A minibinder against a Panacea domain protein

A binder at this site must cover a mixed surface, where aromatic rings and leucines lie beside charged side chains that are costly to bury without a partner. The target was an antitoxin SocA-like Panacea domain-containing protein from unclassified Nitrososphaerota, possibly one domain of it. All structures and binding effects here are computed estimates that would need confirming by experiment.

Target sequence: MIAHTAILLTLYANEEMLGSKRIDERPIGRTAMQKLVYFEAQKIPSEIAFNAHYYGPFSSDLAESLARLGAFGYVREDALDDHALAYECRLTRYGRALATDLSGEEPANYEKIKDVVRLAAEHCDLRQLALAHAGKTHFLRTNIAKRNASNQEIVESGKKLGWNMEEKDVENGLRLLRVLKLA

Starting binder: MLGLSDEELLAVLAPKLIKADKEGDYDEIVEIISKMSAKNKLEQFILASELSELVFQAYKEVVHEYYDRRQ

Here is the predicted structure of the unmutated complex.
Amino acid sequence: MIAHTAILLTLYANEEMLGSKRIDERPIGRTAMQKLVYFEAQKIPSEIAFNAHYYGPFSSDLAESLARLGAFGYVREDALDDHALAYECRLTRYGRALATDLSGEEPANYEKIKDVVRLAAEHCDLRQLALAHAGKTHFLRTNIAKRNASNQEIVESGKKLGWNMEEKDVENGLRLLRVLKLA
Amino acid sequence: MLGLSDEELLAVLAPKLIKADKEGDYDEIVEIISKMSAKNKLEQFILASELSELVFQAYKEVVHEYYDRRQ
């Protein structure tokens, strides 16, 4: 799975769940996109590389792909205020047409993407902090700490990356990961 | 590939689409793009994005015209 497909189908899955009348109720921001695609990449073979970043796992390739989808007119990014560093991402009519066809051409991958979006939405309403705790916890257990590490060991391993989670943040992250079947 | 103009690179990517756009042949644009899978449309977008801004903007115009005509 390539980054562009993941972005388009993640946005499309959220729209499908909300329906046309509710699309504005649960926007997907740049940070939420990173975490959702991170979880999708654990379920769908992909070459999307993620590295440690302040808010958890981050892919510069995914950020660049999102920017190019925006420049092409498949995605629209809206700033949340005049000075916002936060953005909401939406499909344009062009992006939606492409995503519709893409979902039909890759139905098995789309079902997995839908499950990630649905389960994360049901668990935490796609809230950025909750996604970040789960993303950080998964990254640490997979790349730094042992798979069976205690919450305390995960907290300690995160300090090496400049992450200041508490044990409760790790436990909250593990709850979402269990819902996603990634823990 | 060094020494090729942006126009020459574009001609490699989507020669029929670029010709149809230059001639205003919207029926040909619709026919060409309608035969491409969504995966192929995405691959062409990625290739255009990697080559040059000129190629990218030209391909963007063609694809937008396709979707605008179908709306």

The 71-residue binder met the target through its third and fourth helices. Each mutant was made from the incumbent, the best design so far, and compared with it. Substitutions always refer to the binder.

The first mutant combined K39A and D68N. Lys39 had hydrogen-bonded through backbone to target Glu105, while Asp68 had formed a salt bridge with target Arg93 and both hydrogen-bonded to and lain against Tyr94. Predicted affinity fell sharply. No reliable pose emerged. Asparagine cannot keep the salt bridge, a plausible cause, but neither substitution was tested alone.

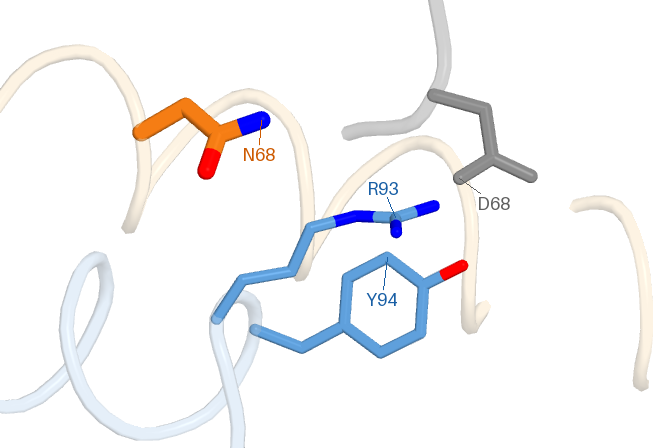
D68N beside target Arg93 and Tyr94, overlaid on the earlier pose, with the old side chain gray, the new one orange and target residues blue. Each close-up shows one of several predicted models, with close polar atoms joined by dashes; a bond that most other predictions lack is treated as absent in the text.

K41A and F45D came together, on helix 3. Lys41 had rested on target Leu98, and Phe45 on His4, Arg68, Leu69, Phe72 and Tyr74. This mutant came out far behind in the prediction. Its placement was uncertain. A carboxylate probably suits that largely nonpolar patch poorly, though K41A may have contributed.

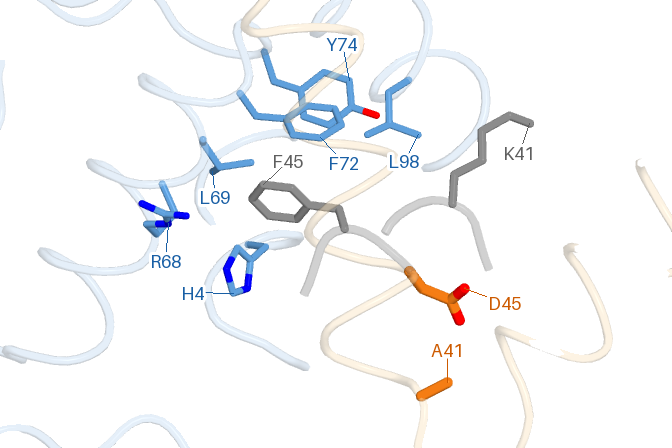
F45D and K41A overlaid on the earlier pose, with target His4, Arg68, Leu69, Phe72, Tyr74 and Leu98.

L2A shortened a loop residue that had no lasting target contact. The modelled interaction got much weaker. Alanine made no steady contact either, so the contacts leave this unexplained.

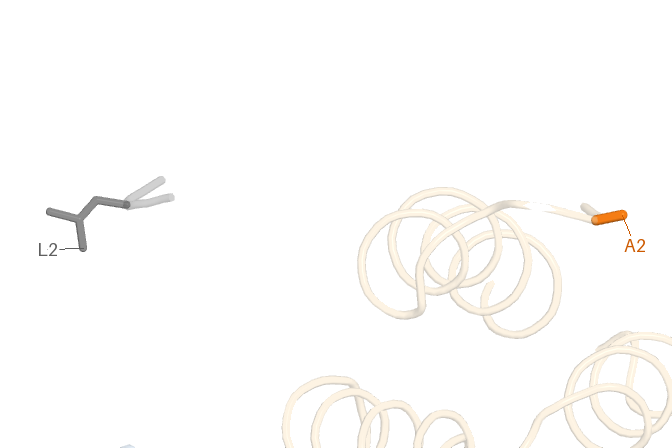
L2A, with the old binder overlaid on the new pose and no target residue nearby.

E65K reversed a charge on helix 4, where Glu65 had made no steady contact. It was predicted to be very harmful. The complex could not be modelled with confidence, and no direct contact accounts for that.

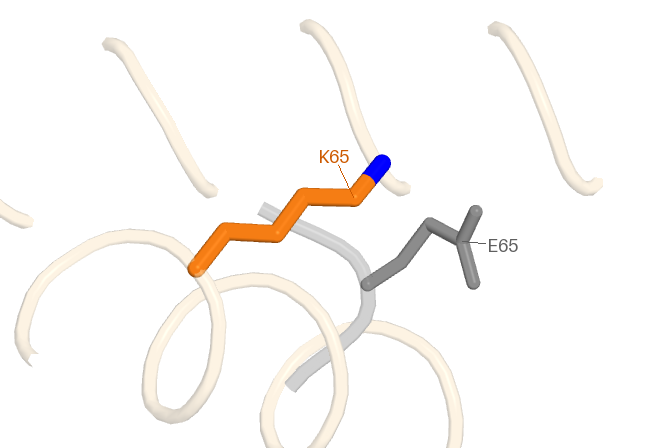
E65K overlaid on the earlier pose, with no target residue nearby.

A58I enlarged another helix 4 residue that stayed off the target. The mutant was superior by the score and became the incumbent. Ile58 also stayed off the target, but binder Leu42 and Ile46 reached target Phe72, and Glu50 reached Arg68, while binder Phe45 left His4, Arg68 and Leu69. The larger side chain may have adjusted how the helices sat together.

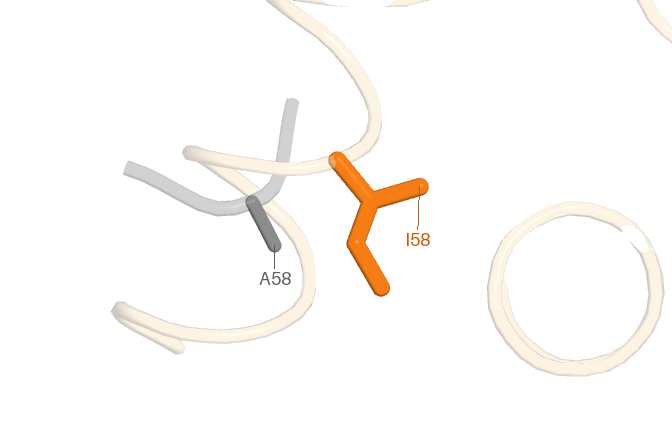
A58I, with no target residue close enough to draw.

On helix 2, I29L altered the branching of a side chain with no steady target contact. Predicted affinity rose, and the substitution was kept alongside A58I. Leu29 likewise made no contact. Binder Phe45 returned to target His4, Arg68 and Leu69 and left Tyr74, while Leu42 and Ile46 released Phe72. Since this largely undid the previous rearrangement, the contacts cannot explain both gains.

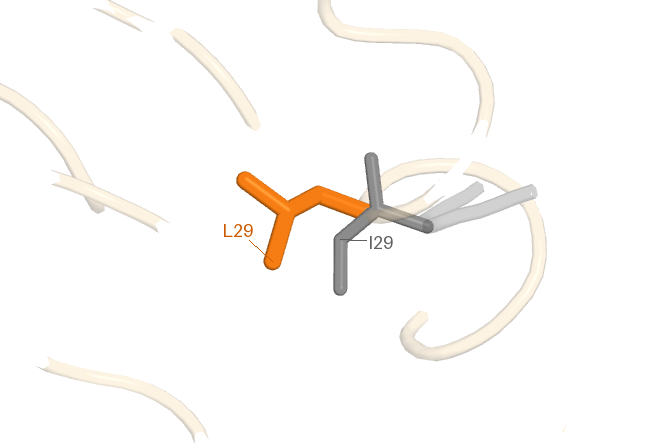
I29L, with no target residue within drawing range.

L42R placed a charge where Leu42 had nestled among target His4, Leu8, Leu98 and Leu102. By the score, it was greatly inferior. No dependable pose was found, probably because a long, charged side chain fits badly among leucines.

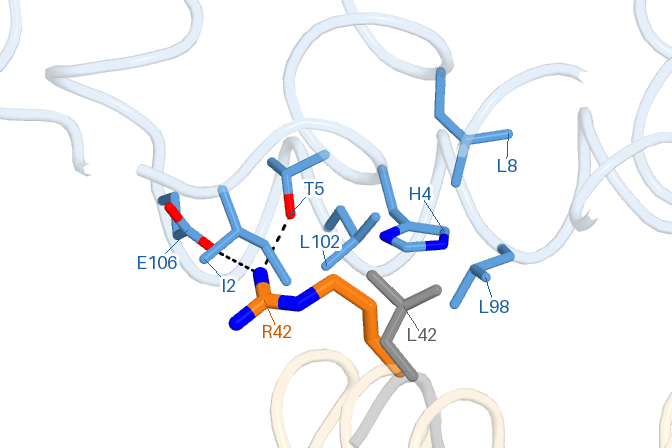
L42R with target Ile2, His4, Thr5, Leu8, Leu98, Leu102 and Glu106.

Y59I replaced a helix 4 ring that had leaned on target Phe72. The mutant finished far behind in the prediction. Ile59 made no steady contact, and binder Phe45 slid from target His4, Arg68 and Leu69 to Tyr74. Isoleucine presumably lacked the reach of tyrosine, and a new hydrogen bond from binder Tyr67 to target Asp101 did not compensate.

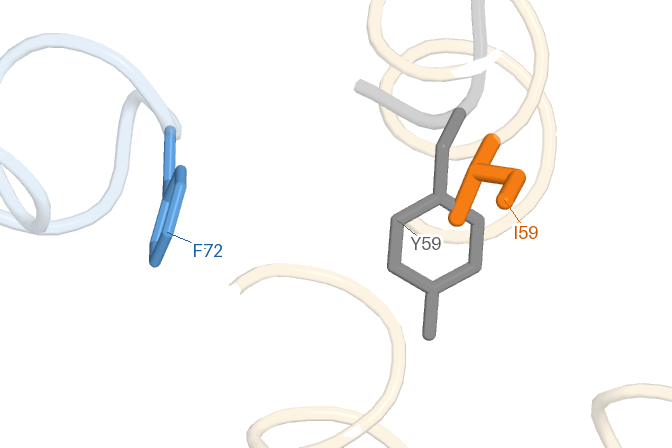
Y59I beside target Phe72.

H64L changed a residue that had hydrogen-bonded to the backbone of target Phe72 and touched Tyr94. The modelled interaction got weaker. Leucine kept the Tyr94 contact but could not form the hydrogen bond, a likely cost. Binder Ser49 and Glu53 also lost their polar links to target Arg68.

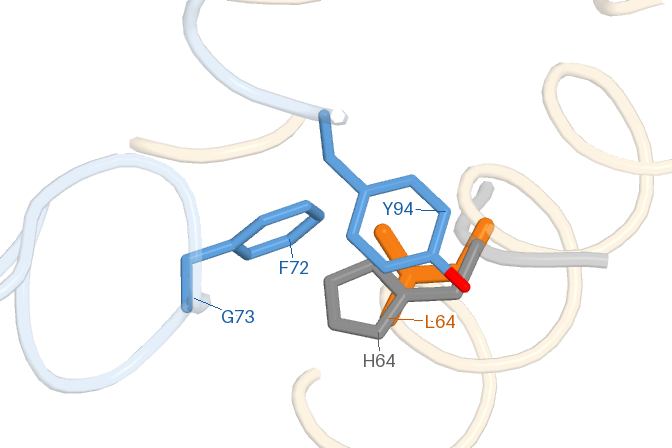
H64L with target Phe72, Gly73 and Tyr94.

V63F and D68E lengthened both Val63, which had touched target Phe72, and Asp68, the partner of target Arg93 and Tyr94. Together they were predicted to be harmful. Both new residues retained those interactions, and binder Phe45 and Tyr67 even gained target Tyr74. The contacts thus offer no explanation, and neither substitution can be singled out.

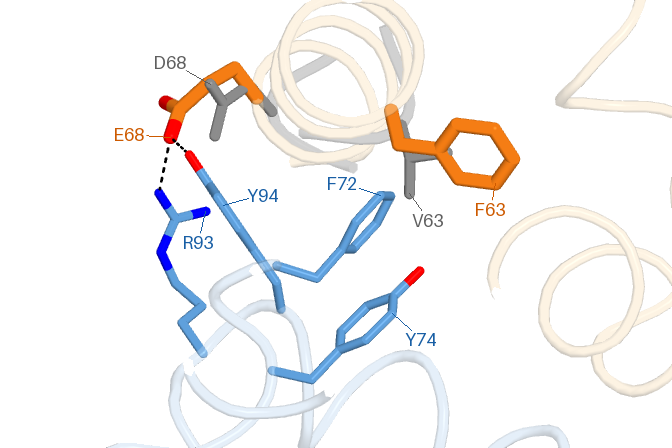
D68E and V63F with target Phe72, Tyr74, Arg93 and Tyr94.

K60L removed the amine of Lys60, a residue that had hydrogen-bonded to the backbone of target Ala71 while lying along Phe72. Predicted affinity fell steeply. Leucine still touched Phe72 but lost the bond, and binder Phe45 again moved toward target Tyr74. Lysine probably suits this spot because it offers both a hydrocarbon stem and a polar tip.

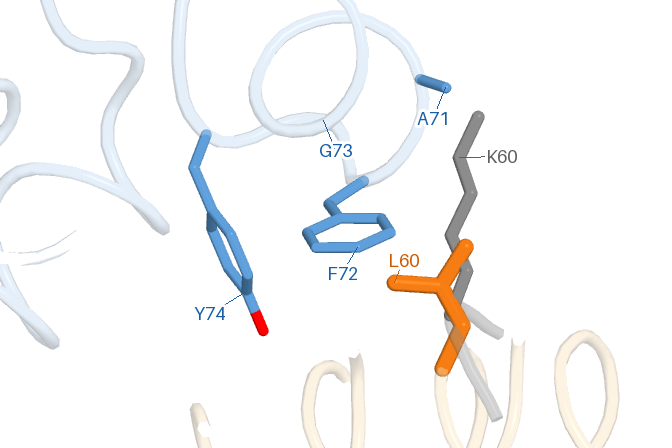
K60L with target Ala71, Phe72, Gly73 and Tyr74.

L42F put a ring in place of the leucine lodged against target His4, Leu8, Leu98 and Leu102. This mutant was far inferior by the score. Phe42 kept His4 but traded those leucines for Leu69 and Phe72, and binder Lys39 lost its backbone bond to target Glu105. Taken with L42R, this suggests that size matters here as well as hydrophobicity.

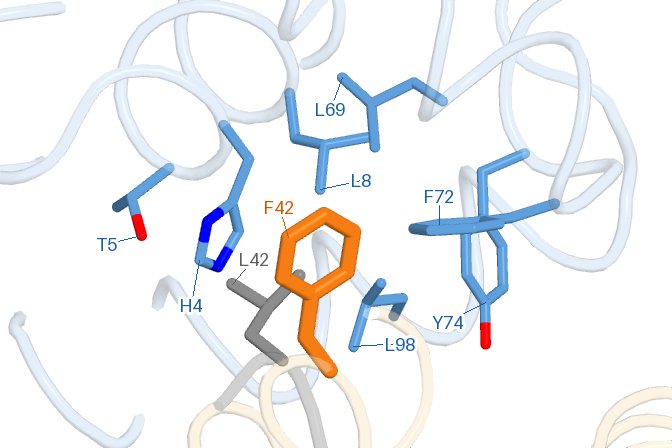
L42F with target His4, Thr5, Leu8, Leu69, Phe72, Tyr74 and Leu98.

F56E was paired with K60V. Phe56 had covered target Arg68, Ala71 and Phe72, and Lys60 had bonded to the Ala71 backbone and touched Phe72. The pair came out behind in the prediction. Glu56 formed a salt bridge with target Arg68, but binder Ser49 and Glu53 lost hold of that arginine. Val60 touched Phe72 and Tyr74 without the hydrogen bond. That loss echoes K60L, although the missing ring may also have mattered.

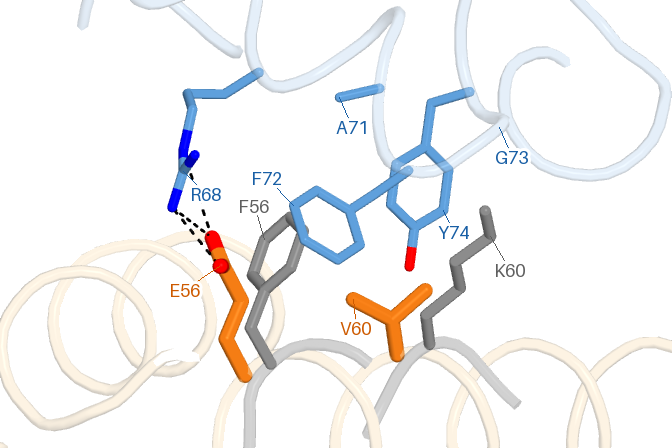
F56E and K60V with target Arg68, Ala71, Phe72, Gly73 and Tyr74.

F45E introduced an acid where the ring had met target His4, Arg68, Leu69 and Phe72. The modelled interaction became far weaker. Glu45 found no steady partner and the binder shifted, with its Ala38 leaving target Asp101, Leu102 and Glu105, and its Asp21 and Lys22 arriving at the interface. As with the F45D mutant, the cost of burying a carboxylate is a likely reason.

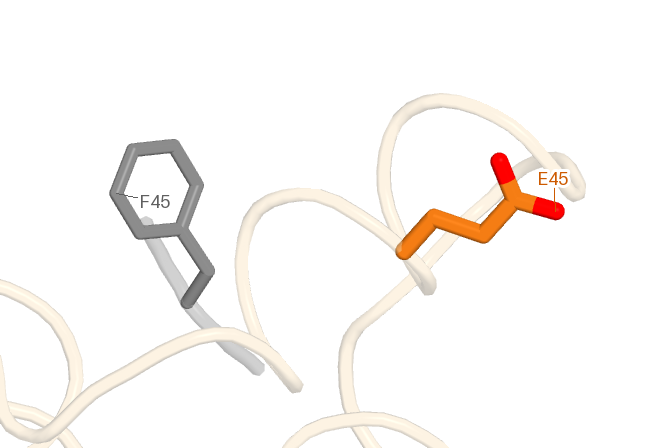
F45E, with the old binder overlaid on the new pose and no target residue nearby.

A38M came with Q71N. Ala38 had sat against target Asp101 and Leu102, with a backbone hydrogen bond to Glu105, whereas the terminal Gln71 had only grazed Arg93. Predicted affinity dropped a long way. No trustworthy pose resulted. Methionine may have crowded a close approach, but its effect was not separated from that of Q71N.

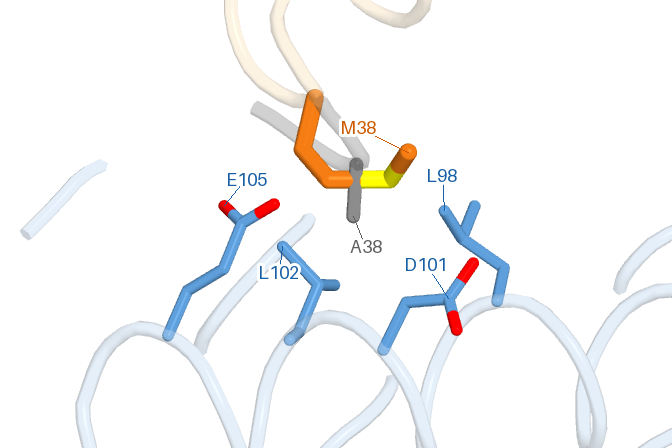
A38M with target Leu98, Asp101, Leu102 and Glu105.

F45M and E61K were made together. Phe45 had contacted target His4, Arg68, Leu69 and Phe72, while Glu61 had no steady partner. The combination was predicted to be helpful and became the incumbent. Met45 settled on target Phe72 and Tyr74, Lys61 stayed clear, and binder Glu53 lost its salt bridge to target Arg68. Unlike the acids, flexible, nonpolar methionine plausibly suits these rings, but the gain cannot be assigned to either substitution.

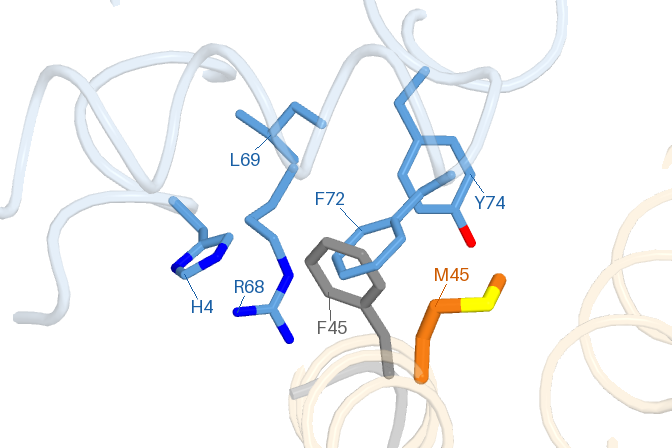
F45M with target His4, Arg68, Leu69, Phe72 and Tyr74.

V63I extended a valine that by then only brushed target Tyr74. It was predicted to be harmless but no real help, so the incumbent stayed. Ile63 touched both target Phe72 and Tyr74, a reminder that extra contact need not bring a benefit.

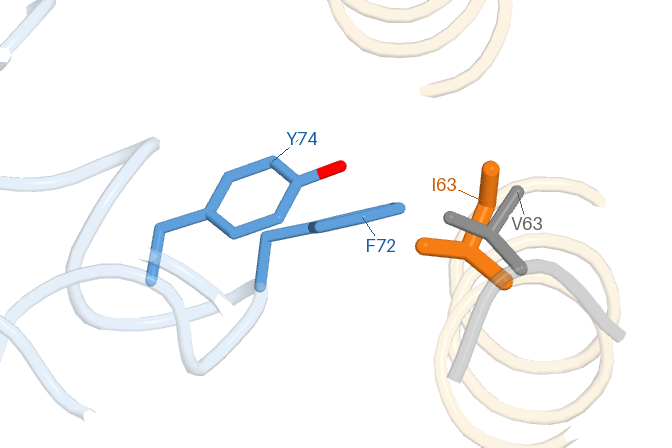
V63I with target Phe72 and Tyr74.

The best design carried I29L, F45M, A58I and E61K. It came out far ahead of the start in the prediction, with a confidently modelled interface.

Final binder: MLGLSDEELLAVLAPKLIKADKEGDYDELVEIISKMSAKNKLEQMILASELSELVFQIYKKVVHEYYDRRQ

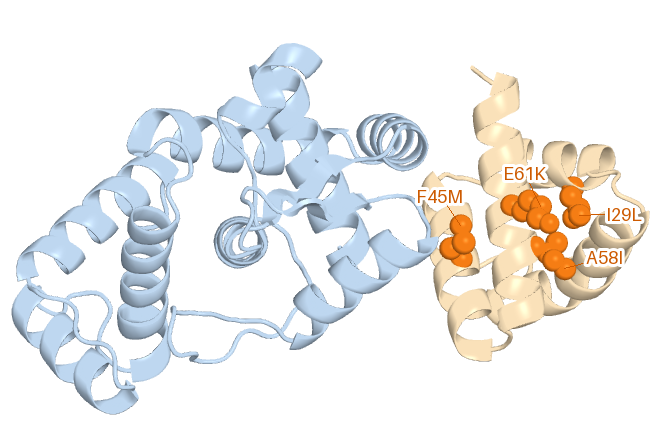
The final complex, with the target pale blue, the binder pale orange and side chains that differ from the start as orange spheres.

The predictions favor a largely nonpolar cover over target Phe72, supplied in the final binder by Leu42, Met45, Ile46 and Phe56, with Tyr67 lying on target Tyr94, Ala97 and Leu98. They prefer leucine to arginine or phenylalanine at binder position 42, an uncharged, hydrophobic side chain to an acid at 45, and tyrosine to isoleucine at 59. A small residue at 38 looks prudent, though that rests on a double mutant.

Around this cover, the predictions favor keeping binder Lys60 and His64, which hydrogen-bond to the target backbone at Ala71 and Phe72, and avoiding aliphatic replacements for them. The final model also paired binder Asp68 with target Arg93, Glu50 with Arg68, and Arg70 with Asp101. Positions away from the interface deserve care too, since Leu29 and Ile58 raised predicted affinity, while Ala2 and Lys65 lowered it greatly.